The target is a DUF4412 domain-containing protein from Bacteroidota.

Target sequence: MKNVFIFILMLLSASTMSYSQQASLTIINKSEREMTTKVMQGTEKKSTLHKTVTIAPKGKELIYFSETGRYFTKTMAVLLSKDTLTLNDTLYSKGTPFEVIADSKRGYSNITMKFIVKESKKPILDGSFPITRKEYDEN

Starting binder: DDKKYPYIFFPKVKIKFNDGNGNIITLSLGGGDDDFDFDDDDDFDDLDVDELEKLYKRYRKKQKKYLKKLEDLDEDQ

Predicted complex (target, then binder):
Amino acid sequence: MKNVFIFILMLLSASTMSYSQQASLTIINKSEREMTTKVMQGTEKKSTLHKTVTIAPKGKELIYFSETGRYFTKTMAVLLSKDTLTLNDTLYSKGTPFEVIADSKRGYSNITMKFIVKESKKPILDGSFPITRKEYDEN
Amino acid sequence: DDKKYPYIFFPKVKIKFNDGNGNIITLSLGGGDDDFDFDDDDDFDDLDVDELEKLYKRYRKKQKKYLKKLEDLDEDQ
Repeated sequence: MKNVFIFILMLLSASTMSYSQQASLTIINKSEREMTTKVMQGTEKKSTLHKTVTIAPKGKELIYFSETGRYFTKTMAVLLSKDTLTLNDTLYSKGTPFEVIADSKRGYSNITMKFIVKESKKPILDGSFPITRKEYDEN
Repeated sequence: DDKKYPYIFFPKVKIKFNDGNGNIITLSLGGGDDDFDFDDDDDFDDLDVDELEKLYKRYRKKQKKYLKKLEDLDEDQ
């Protein structure tokens, strides 16, 4: 029975080490909108879905990464109607690509991003780009 | 045309390295000693779009320096 005790201790130690050595992204939703964000791995022309998260108004969410690489986000931001007869107001956007390091030998990235909603009469602000629902839905 | 955009703001990035001697080196962008303090959330809510674009351009300059430091650390492995 000594081997079972040693095994349990090793499991506890491994769990602690794994937590301290993880690449992560924290997204802070500064808006009154519910945001559903797709974290894509790769380039805009050739990407795969890494994770989808829903971020409550004024909330935040944490995403972990296991692979070093280039990532970007696509976000659907919905202002929920208080009236069931009124349609929700929905915006779609993509973010600028960013690099993640997730390598037990080199290190790991801990990234924090803030998402806000701003009115603009012109569409282009570096760092965020409007997209269509079709672009959000596509991979 | 009064469009609203969800905007992604300037990532605050920390990377921890082992230096081969048992020391942990932290490389930071957007926090600590640089001019950009990510922890002050109220400043972003008060900025208009033009001010945000200027801040983003400043961040991109710091990002370039950060990436160069990161490449130097990888080469010293």

All structures and effects here were computed by comparing predicted interfaces, and none was measured.

## Trial 1

The binder's edits were I to L at position 8, P to Q at 11 and I to N at 15. In the first strand, I8 lay against target F115; the other two lacked steady contacts. This variant was predicted to keep its affinity. L8 preserved the hydrophobic contact and N15 hydrogen-bonded to target S109, but the starting design remained the parent.

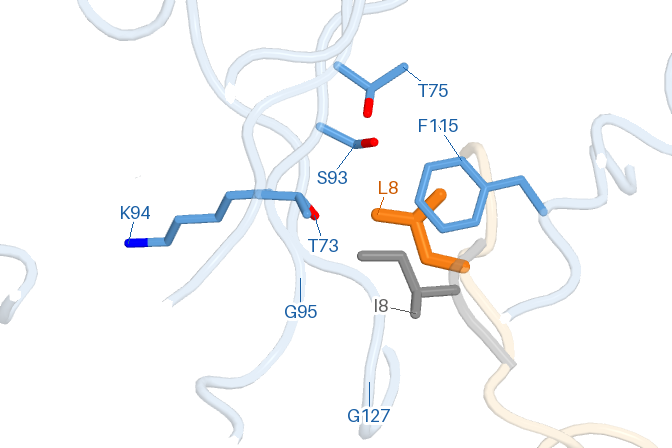
I to L at 8 near target F115, with old side chains gray, new ones orange and target residues blue. Throughout, dashed lines are the polar contacts of just the one model drawn; the text counts only contacts that most of the models share.

## Trial 2

Next came D to N at position 1, F to Y at 9 and Q to E at 77, all in loops. Only F9 made a substantial contact, with target I116. Relative to the parent, this was a poorer predicted binder. It had no reliable pose to explain why.

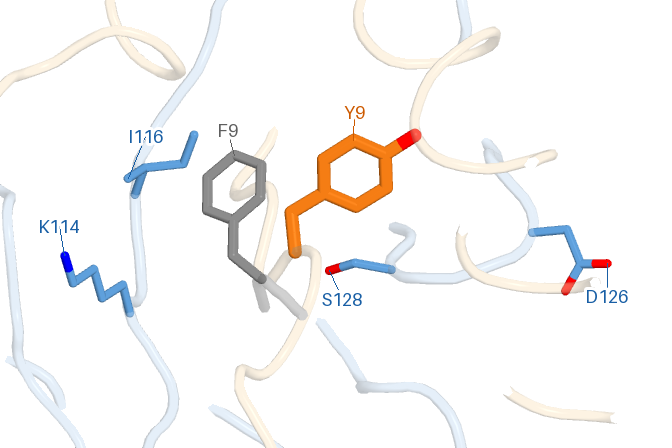
F to Y at 9, beside target I116.

## Trial 3

The edits were F to P at position 10, F to D at 17 and Y to R at 56. F10 had no steady partner, second-strand F17 touched target R106, and helical Y56 met target T96, D126 and G127. Predicted binding held steady, so the parent stayed. In a shifted pose, P10 reached target I124 and D17 hydrogen-bonded to target S109, perhaps offsetting lost aromatic packing.

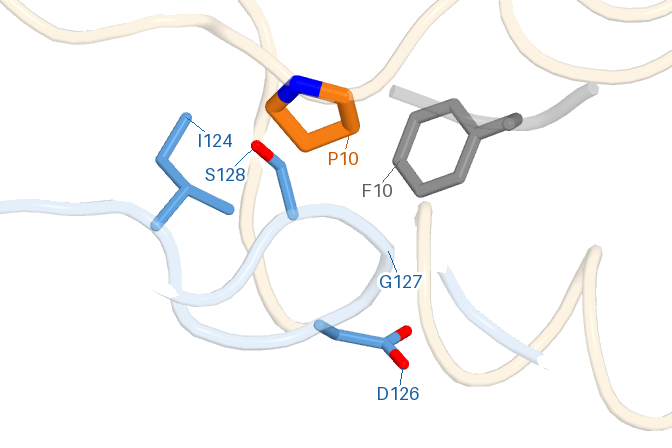
F to P at 10 near target I124, the old binder overlaid on the new pose.

## Trial 4

This trial changed K to I at position 3, K to L at 4 and V to L at 49. First-strand K3 grazed target S120, K4 formed a salt bridge with target E119, and helical V49 touched target S120 and L125. The edits seemed to hurt predicted binding. No dependable pose emerged, though losing the charge pair may have mattered.

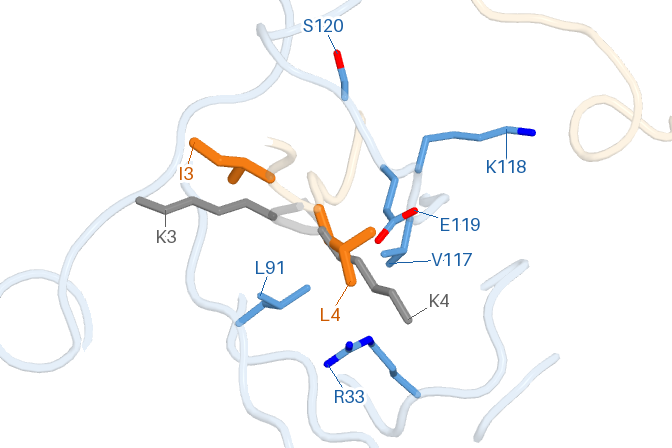
K to I at 3 and K to L at 4, near target E119 and S120.

## Trial 5

Here K went to Q at position 14, F to Q at 38 and L to R at 52. K14 skimmed target N110, loop residue F38 covered target T112 to K114, and helical L52 met target I116 and K118. The computed effect was unfavorable. The pose was uncertain, but arginine plausibly suited a hydrophobic spot beside a lysine poorly.

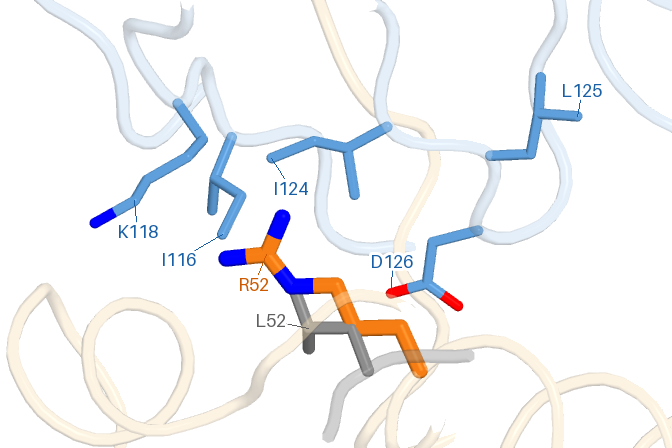
L to R at 52, near target I116 and K118.

## Trial 6

The edits were F to M at position 9, K to T at 16 and F to L at 17. These residues had touched target I116, Y108 (faintly) and R106, respectively. The combination was predicted to favor binding and became the parent. M9 and T16 made backbone hydrogen bonds with target I116 and N110, while L17 nestled against target I101, G107 and Y108. Better strand pairing was the likely reason, and threonine suits strands.

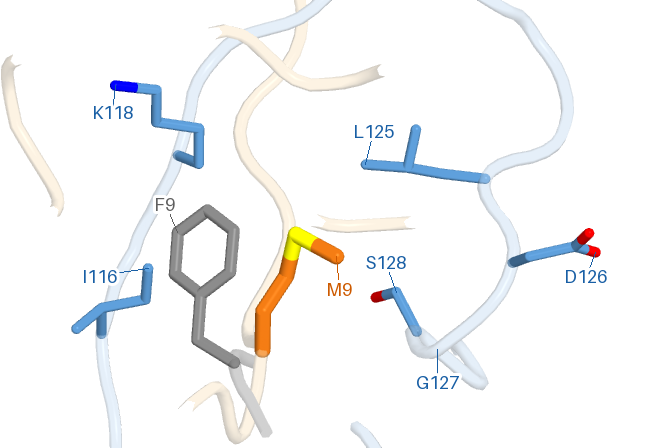
F to M at 9 near target I116, the old binder overlaid on the new pose.

## Trial 7

Phenylalanine entered three times: K to F at position 14, L to F at 47 and Y to F at 56. The backbones of K14 and loop residue L47 bonded to target T112 and K118; Y56 touched target D126, G127 and F129. The variant lost predicted affinity. Both bonds survived, but F56 left D126, and binder K4 lost packing, possibly loosening the interface.

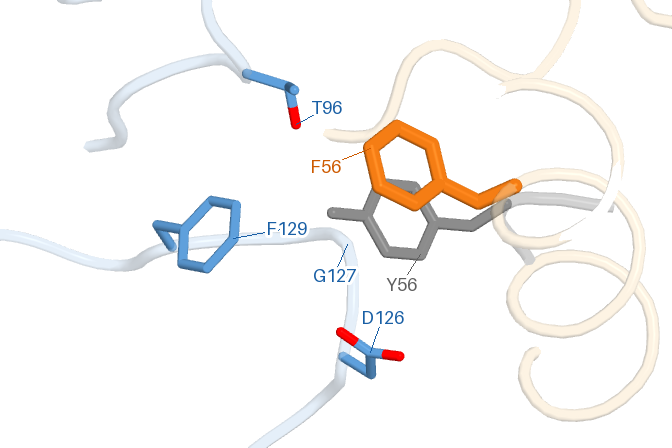
Y to F at 56, near target T96 and G127.

## Trial 8

This trial combined L to Y at position 17, F to S at 38 and Y to F at 56. L17 had met target I101, G107 and Y108, F38 target T112 and K114, and Y56 the stretch around target G127. Against the parent, the model gave a poorer binder. Y17 kept only I101, F56 only G127, and little S38 hardly reached K114, suggesting that lost packing was responsible.

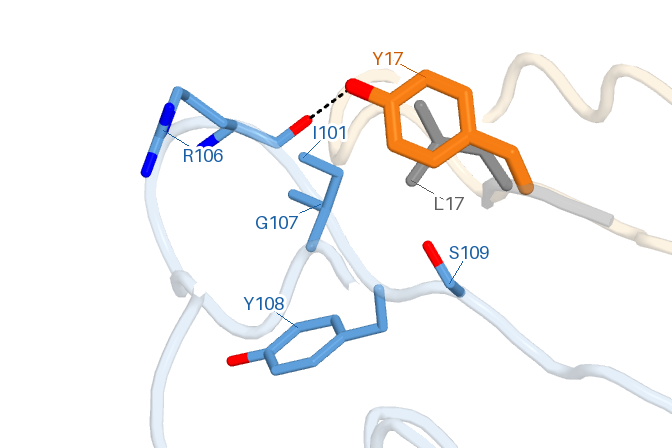
L to Y at 17, near target I101 and Y108.

## Trial 9

The strands received P to L at position 6, I to V at 15 and N to L at 18. P6 had touched target L91, I15 target I111, and N18 had paired with target Y108's backbone. Predicted binding was higher, making this the parent. The pose shifted: L6 settled among target M35, T75, S93, F115 and V117, V15 met target S109, and L18 paired with target R106. Leucine probably filled a pocket while supplying the backbone NH that proline lacks, though no edit was tested alone.

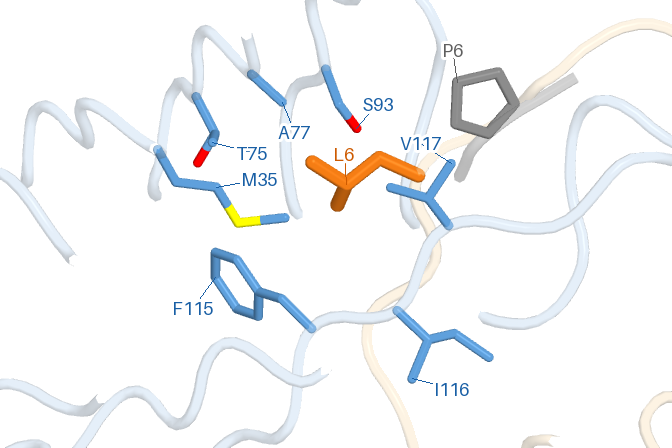
P to L at 6 near target M35 and F115, the old binder overlaid on the new pose.

## Trial 10

Next were L to R at position 6, V to A at 49 and D to N at 74. L6 had occupied its pocket, V49 touched target S120, K122 and L125, and helical D74 bridged to target R106. These edits seemed to hurt modelled binding severely. The pose moved, A49 kept only L125, and N74 lost the salt bridge. R6 sat outside the pocket near target D89 and R33, probably because burying a charge is costly.

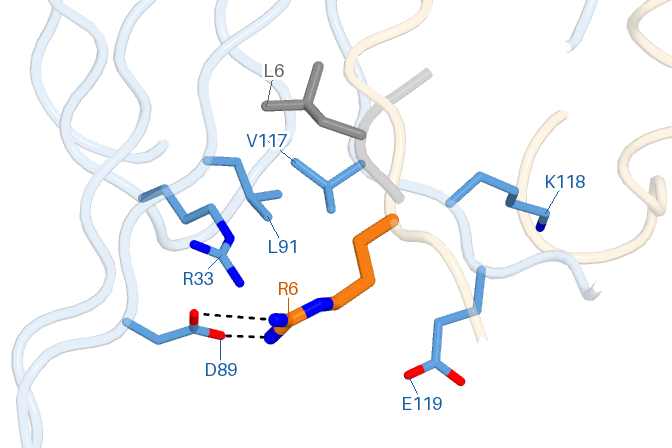
L to R at 6 near target R33 and D89, the old binder overlaid on the new pose.

## Trial 11

The edits were Y to H at position 7, I to V at 8 and R to Q at 60. Y7 had hydrogen-bonded to target S120 and K122, I8 touched target M113 and F115, and helical R60 bridged to target D126. The predicted effect was strongly unfavorable. V8 kept both those contacts, so the shorter H7's lost side-chain bonds and Q60's missing charge were likelier causes.

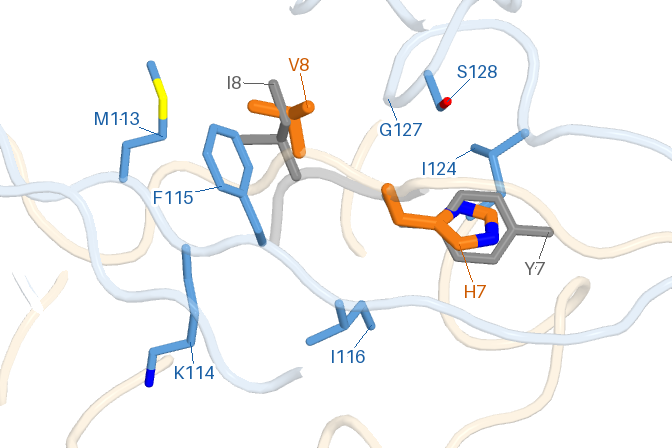
Y to H at 7 and I to V at 8, near target F115 and I116.

## Trial 12

Here Y went to M at position 5, L to R at 6 and K to T at 12. Y5 and K12 had paired with the backbones of target K118 and T112, and L6 filled its pocket. The set was highly unfavorable for computed binding. In a shifted pose both pairings vanished and R6 touched only target P123, again suggesting that arginine could not replace leucine.

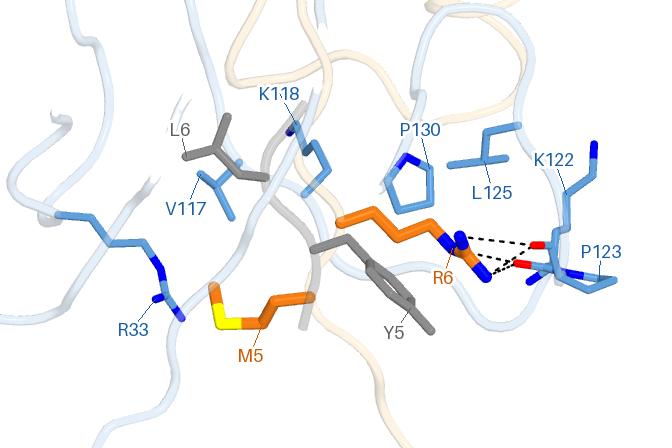
Y to M at 5 and L to R at 6 near target P123, the old binder overlaid on the new pose.

## Trial 13

This trial changed F to P at position 10, D to A at 43 and L to I at 52. The two loop residues lacked steady contacts; L52 touched target K118 and L125. The variant gained predicted affinity and became the parent. I52 moved onto target I124, and binder F38 gained packing against target T112 and K114. P10 and A43 made no lasting contacts, so any contribution was presumably indirect.

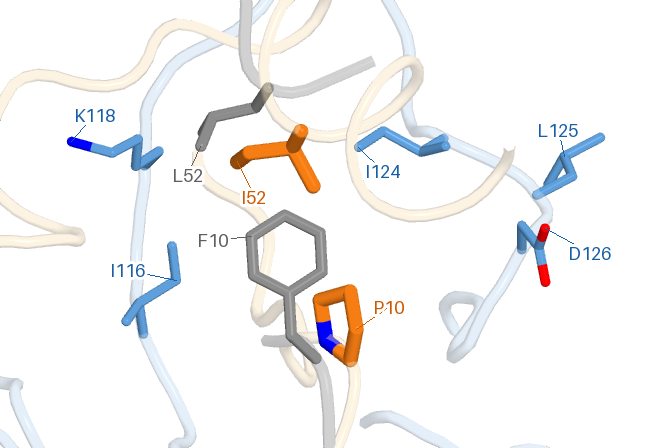
F to P at 10 and L to I at 52, with target I124 and L125.

## Trial 14

Three aromatics were replaced: Y to I at position 7, F to Q at 44 and Y to Q at 56. Y7 had spanned target I116, K118, P123 and I124, loop residue F44 touched target K114, and Y56 target D126 and G127. Compared with the parent, this was a far poorer predicted binder. Q44 kept its contact and Q56 lost G127. I7 switched backbone partner from I116 to K118, so slipped strand pairing may have contributed.

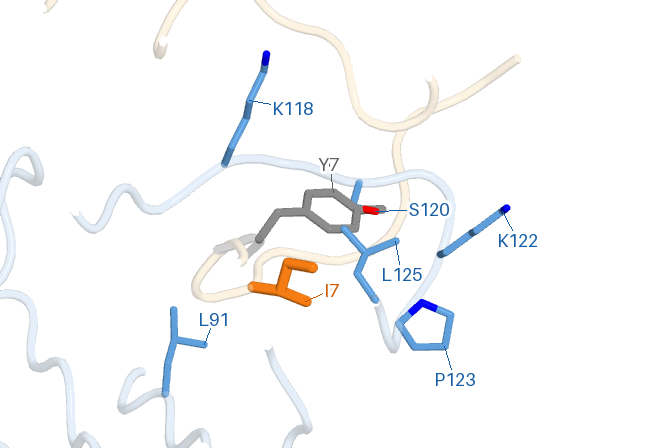
Y to I at 7 near target K118, the old binder overlaid on the new pose.

## Trial 15

The edits were K to R at position 4, P to A at 11 and E to R at 53. K4 had bridged to target D89; P11 and helical E53 only brushed the target. Computed binding was much lower. Yet R4 added a salt bridge to target E119, A11 paired with target T112, and R53 reached target I124. Binder positions 7 to 9 lost contacts, but the size of the drop remained unexplained.

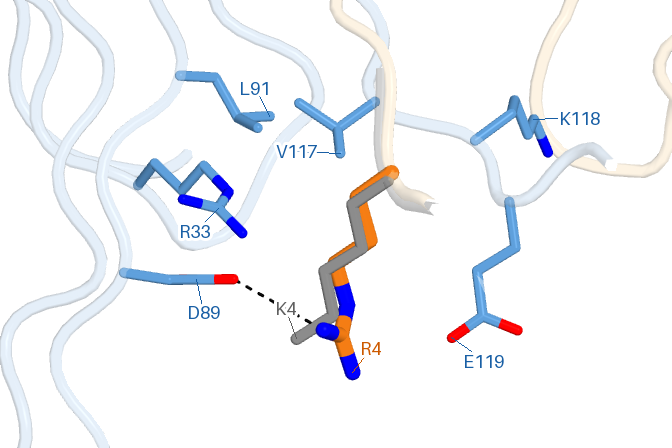
K to R at 4, near target D89 and E119.

## Trial 16

In the loops, M went to I at position 9, P to A at 11 and D to I at 41. M9 had rested on target K114 and I116, P11 grazed target T112, and D41's backbone bonded to target K30. The changes seemed very harmful to predicted binding. I9 lost its packing and I41 its hydrogen bond. A11 again paired with T112, hinting that proline's shape mattered more than that bond.

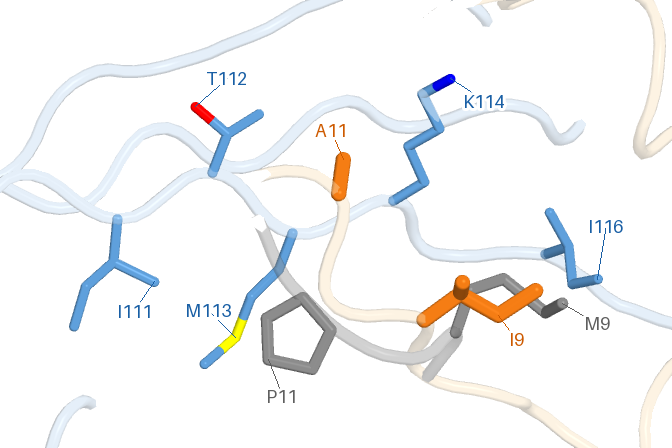
M to I at 9 and P to A at 11, near target T112 and K114.

## Trial 17

Next came D to E at position 2, V to F at 13 and K to L at 14. D2 had lain by target E119 and S120, V13 touched target I111, and K14 paired with target N110. The modelled effect was neutral, and the parent stayed. E2 remained near a like charge and F13 added target F98. L14 kept the backbone bond, which presumably did not need lysine.

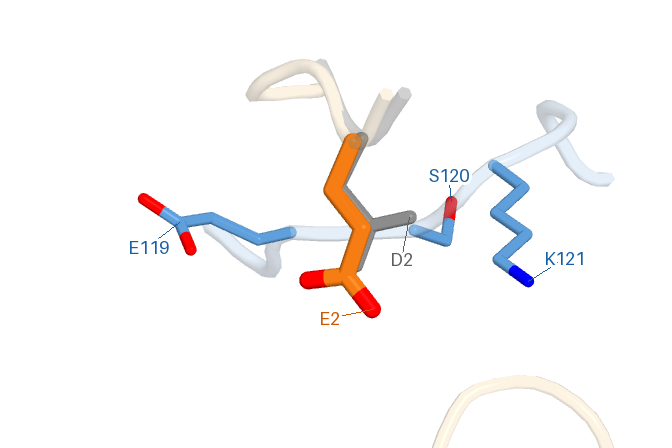
D to E at 2, near target E119 and S120.

## Trial 18

This trial combined D to E at position 2, L to P at 6 and T to E at 16. D2 had touched target E119, L6 filled its pocket, and T16 paired with target Y108. The set was unfavorable for predicted binding. The pose shifted: E2 bridged to target K121, E16 paired with target N110, and P6 touched only target L91. Since E2 had been tolerated, the vacated pocket or altered pairing probably explained the loss.

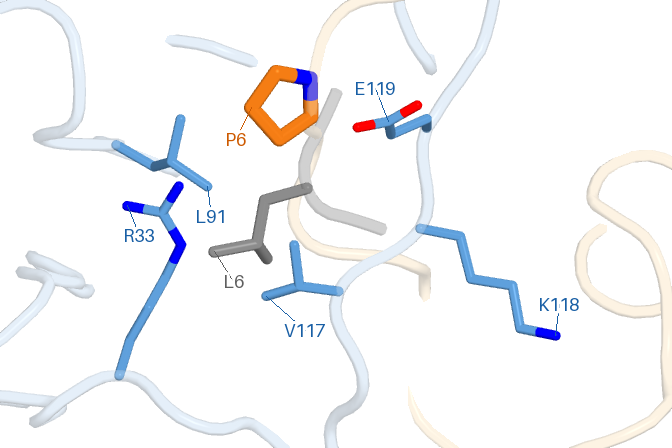
L to P at 6 near target L91, the old binder overlaid on the new pose.

## Trial 19

The edits were Y to E at position 5, Y to D at 56 and D to S at 74. Y5 had lain against target P123 and P130, Y56 against target D126 and G127, and D74 bridged to target R106. The variant lost much of its predicted affinity. In a shifted pose, E5 kept just a backbone bond, now to target S120, while D56 and S74 scarcely made contact. Lost ring packing and repulsion from D126 probably both contributed.

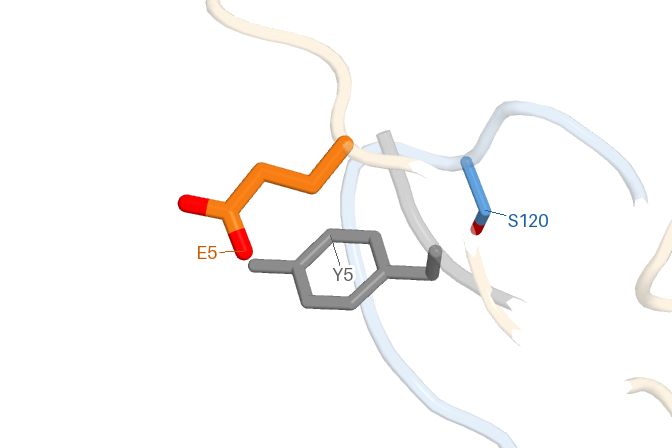
Y to E at 5 near target S120, the old binder overlaid on the new pose.

## What the predictions favor

The best design carried the edits of trials 6, 9 and 13, and was predicted to bind far better than the start, with a confidently modelled interface.

Final binder: DDKKYLYIMPPKVKVTLLDGNGNIITLSLGGGDDDFDFDDDDAFDDLDVDEIEKLYKRYRKKQKKYLKKLEDLDEDQ

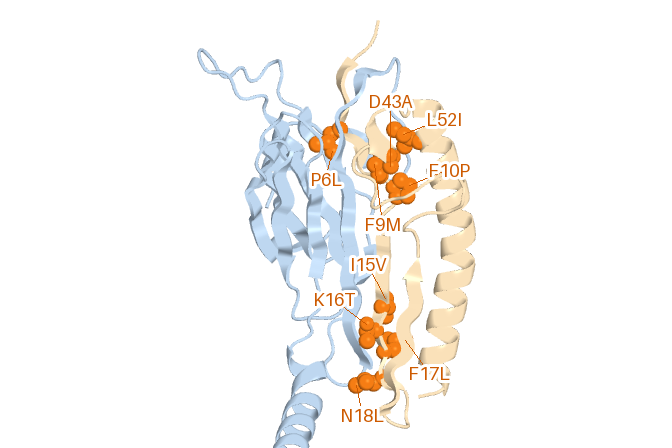
The final complex, target pale blue and binder pale orange, with changed side chains as orange spheres.

The predictions favored binder strands pairing backbone to backbone along target R106 to S120. They preferred leucine at binder position 6, among target M35, T75, S93 and F115, flanked by tyrosines at 5 and 7. Hydrophobic I8 and M9 continued that grip, with proline at 11 and threonine at 16.

Elsewhere, the favored binder placed aromatic F38 against target K114, hydrophobic V49 and I52 against target I124, and Y56 by target G127. Its K4, R60 and D74 formed salt bridges with target D89, D126 and R106.

Since edits always came in groups, these individual preferences remained inferences. The predictions argued against arginine or proline at binder position 6, alanine at 11, replacing the first strand's tyrosines, and small polar residues at 38. They also warned that an extra hydrogen bond or salt bridge need not make a better design.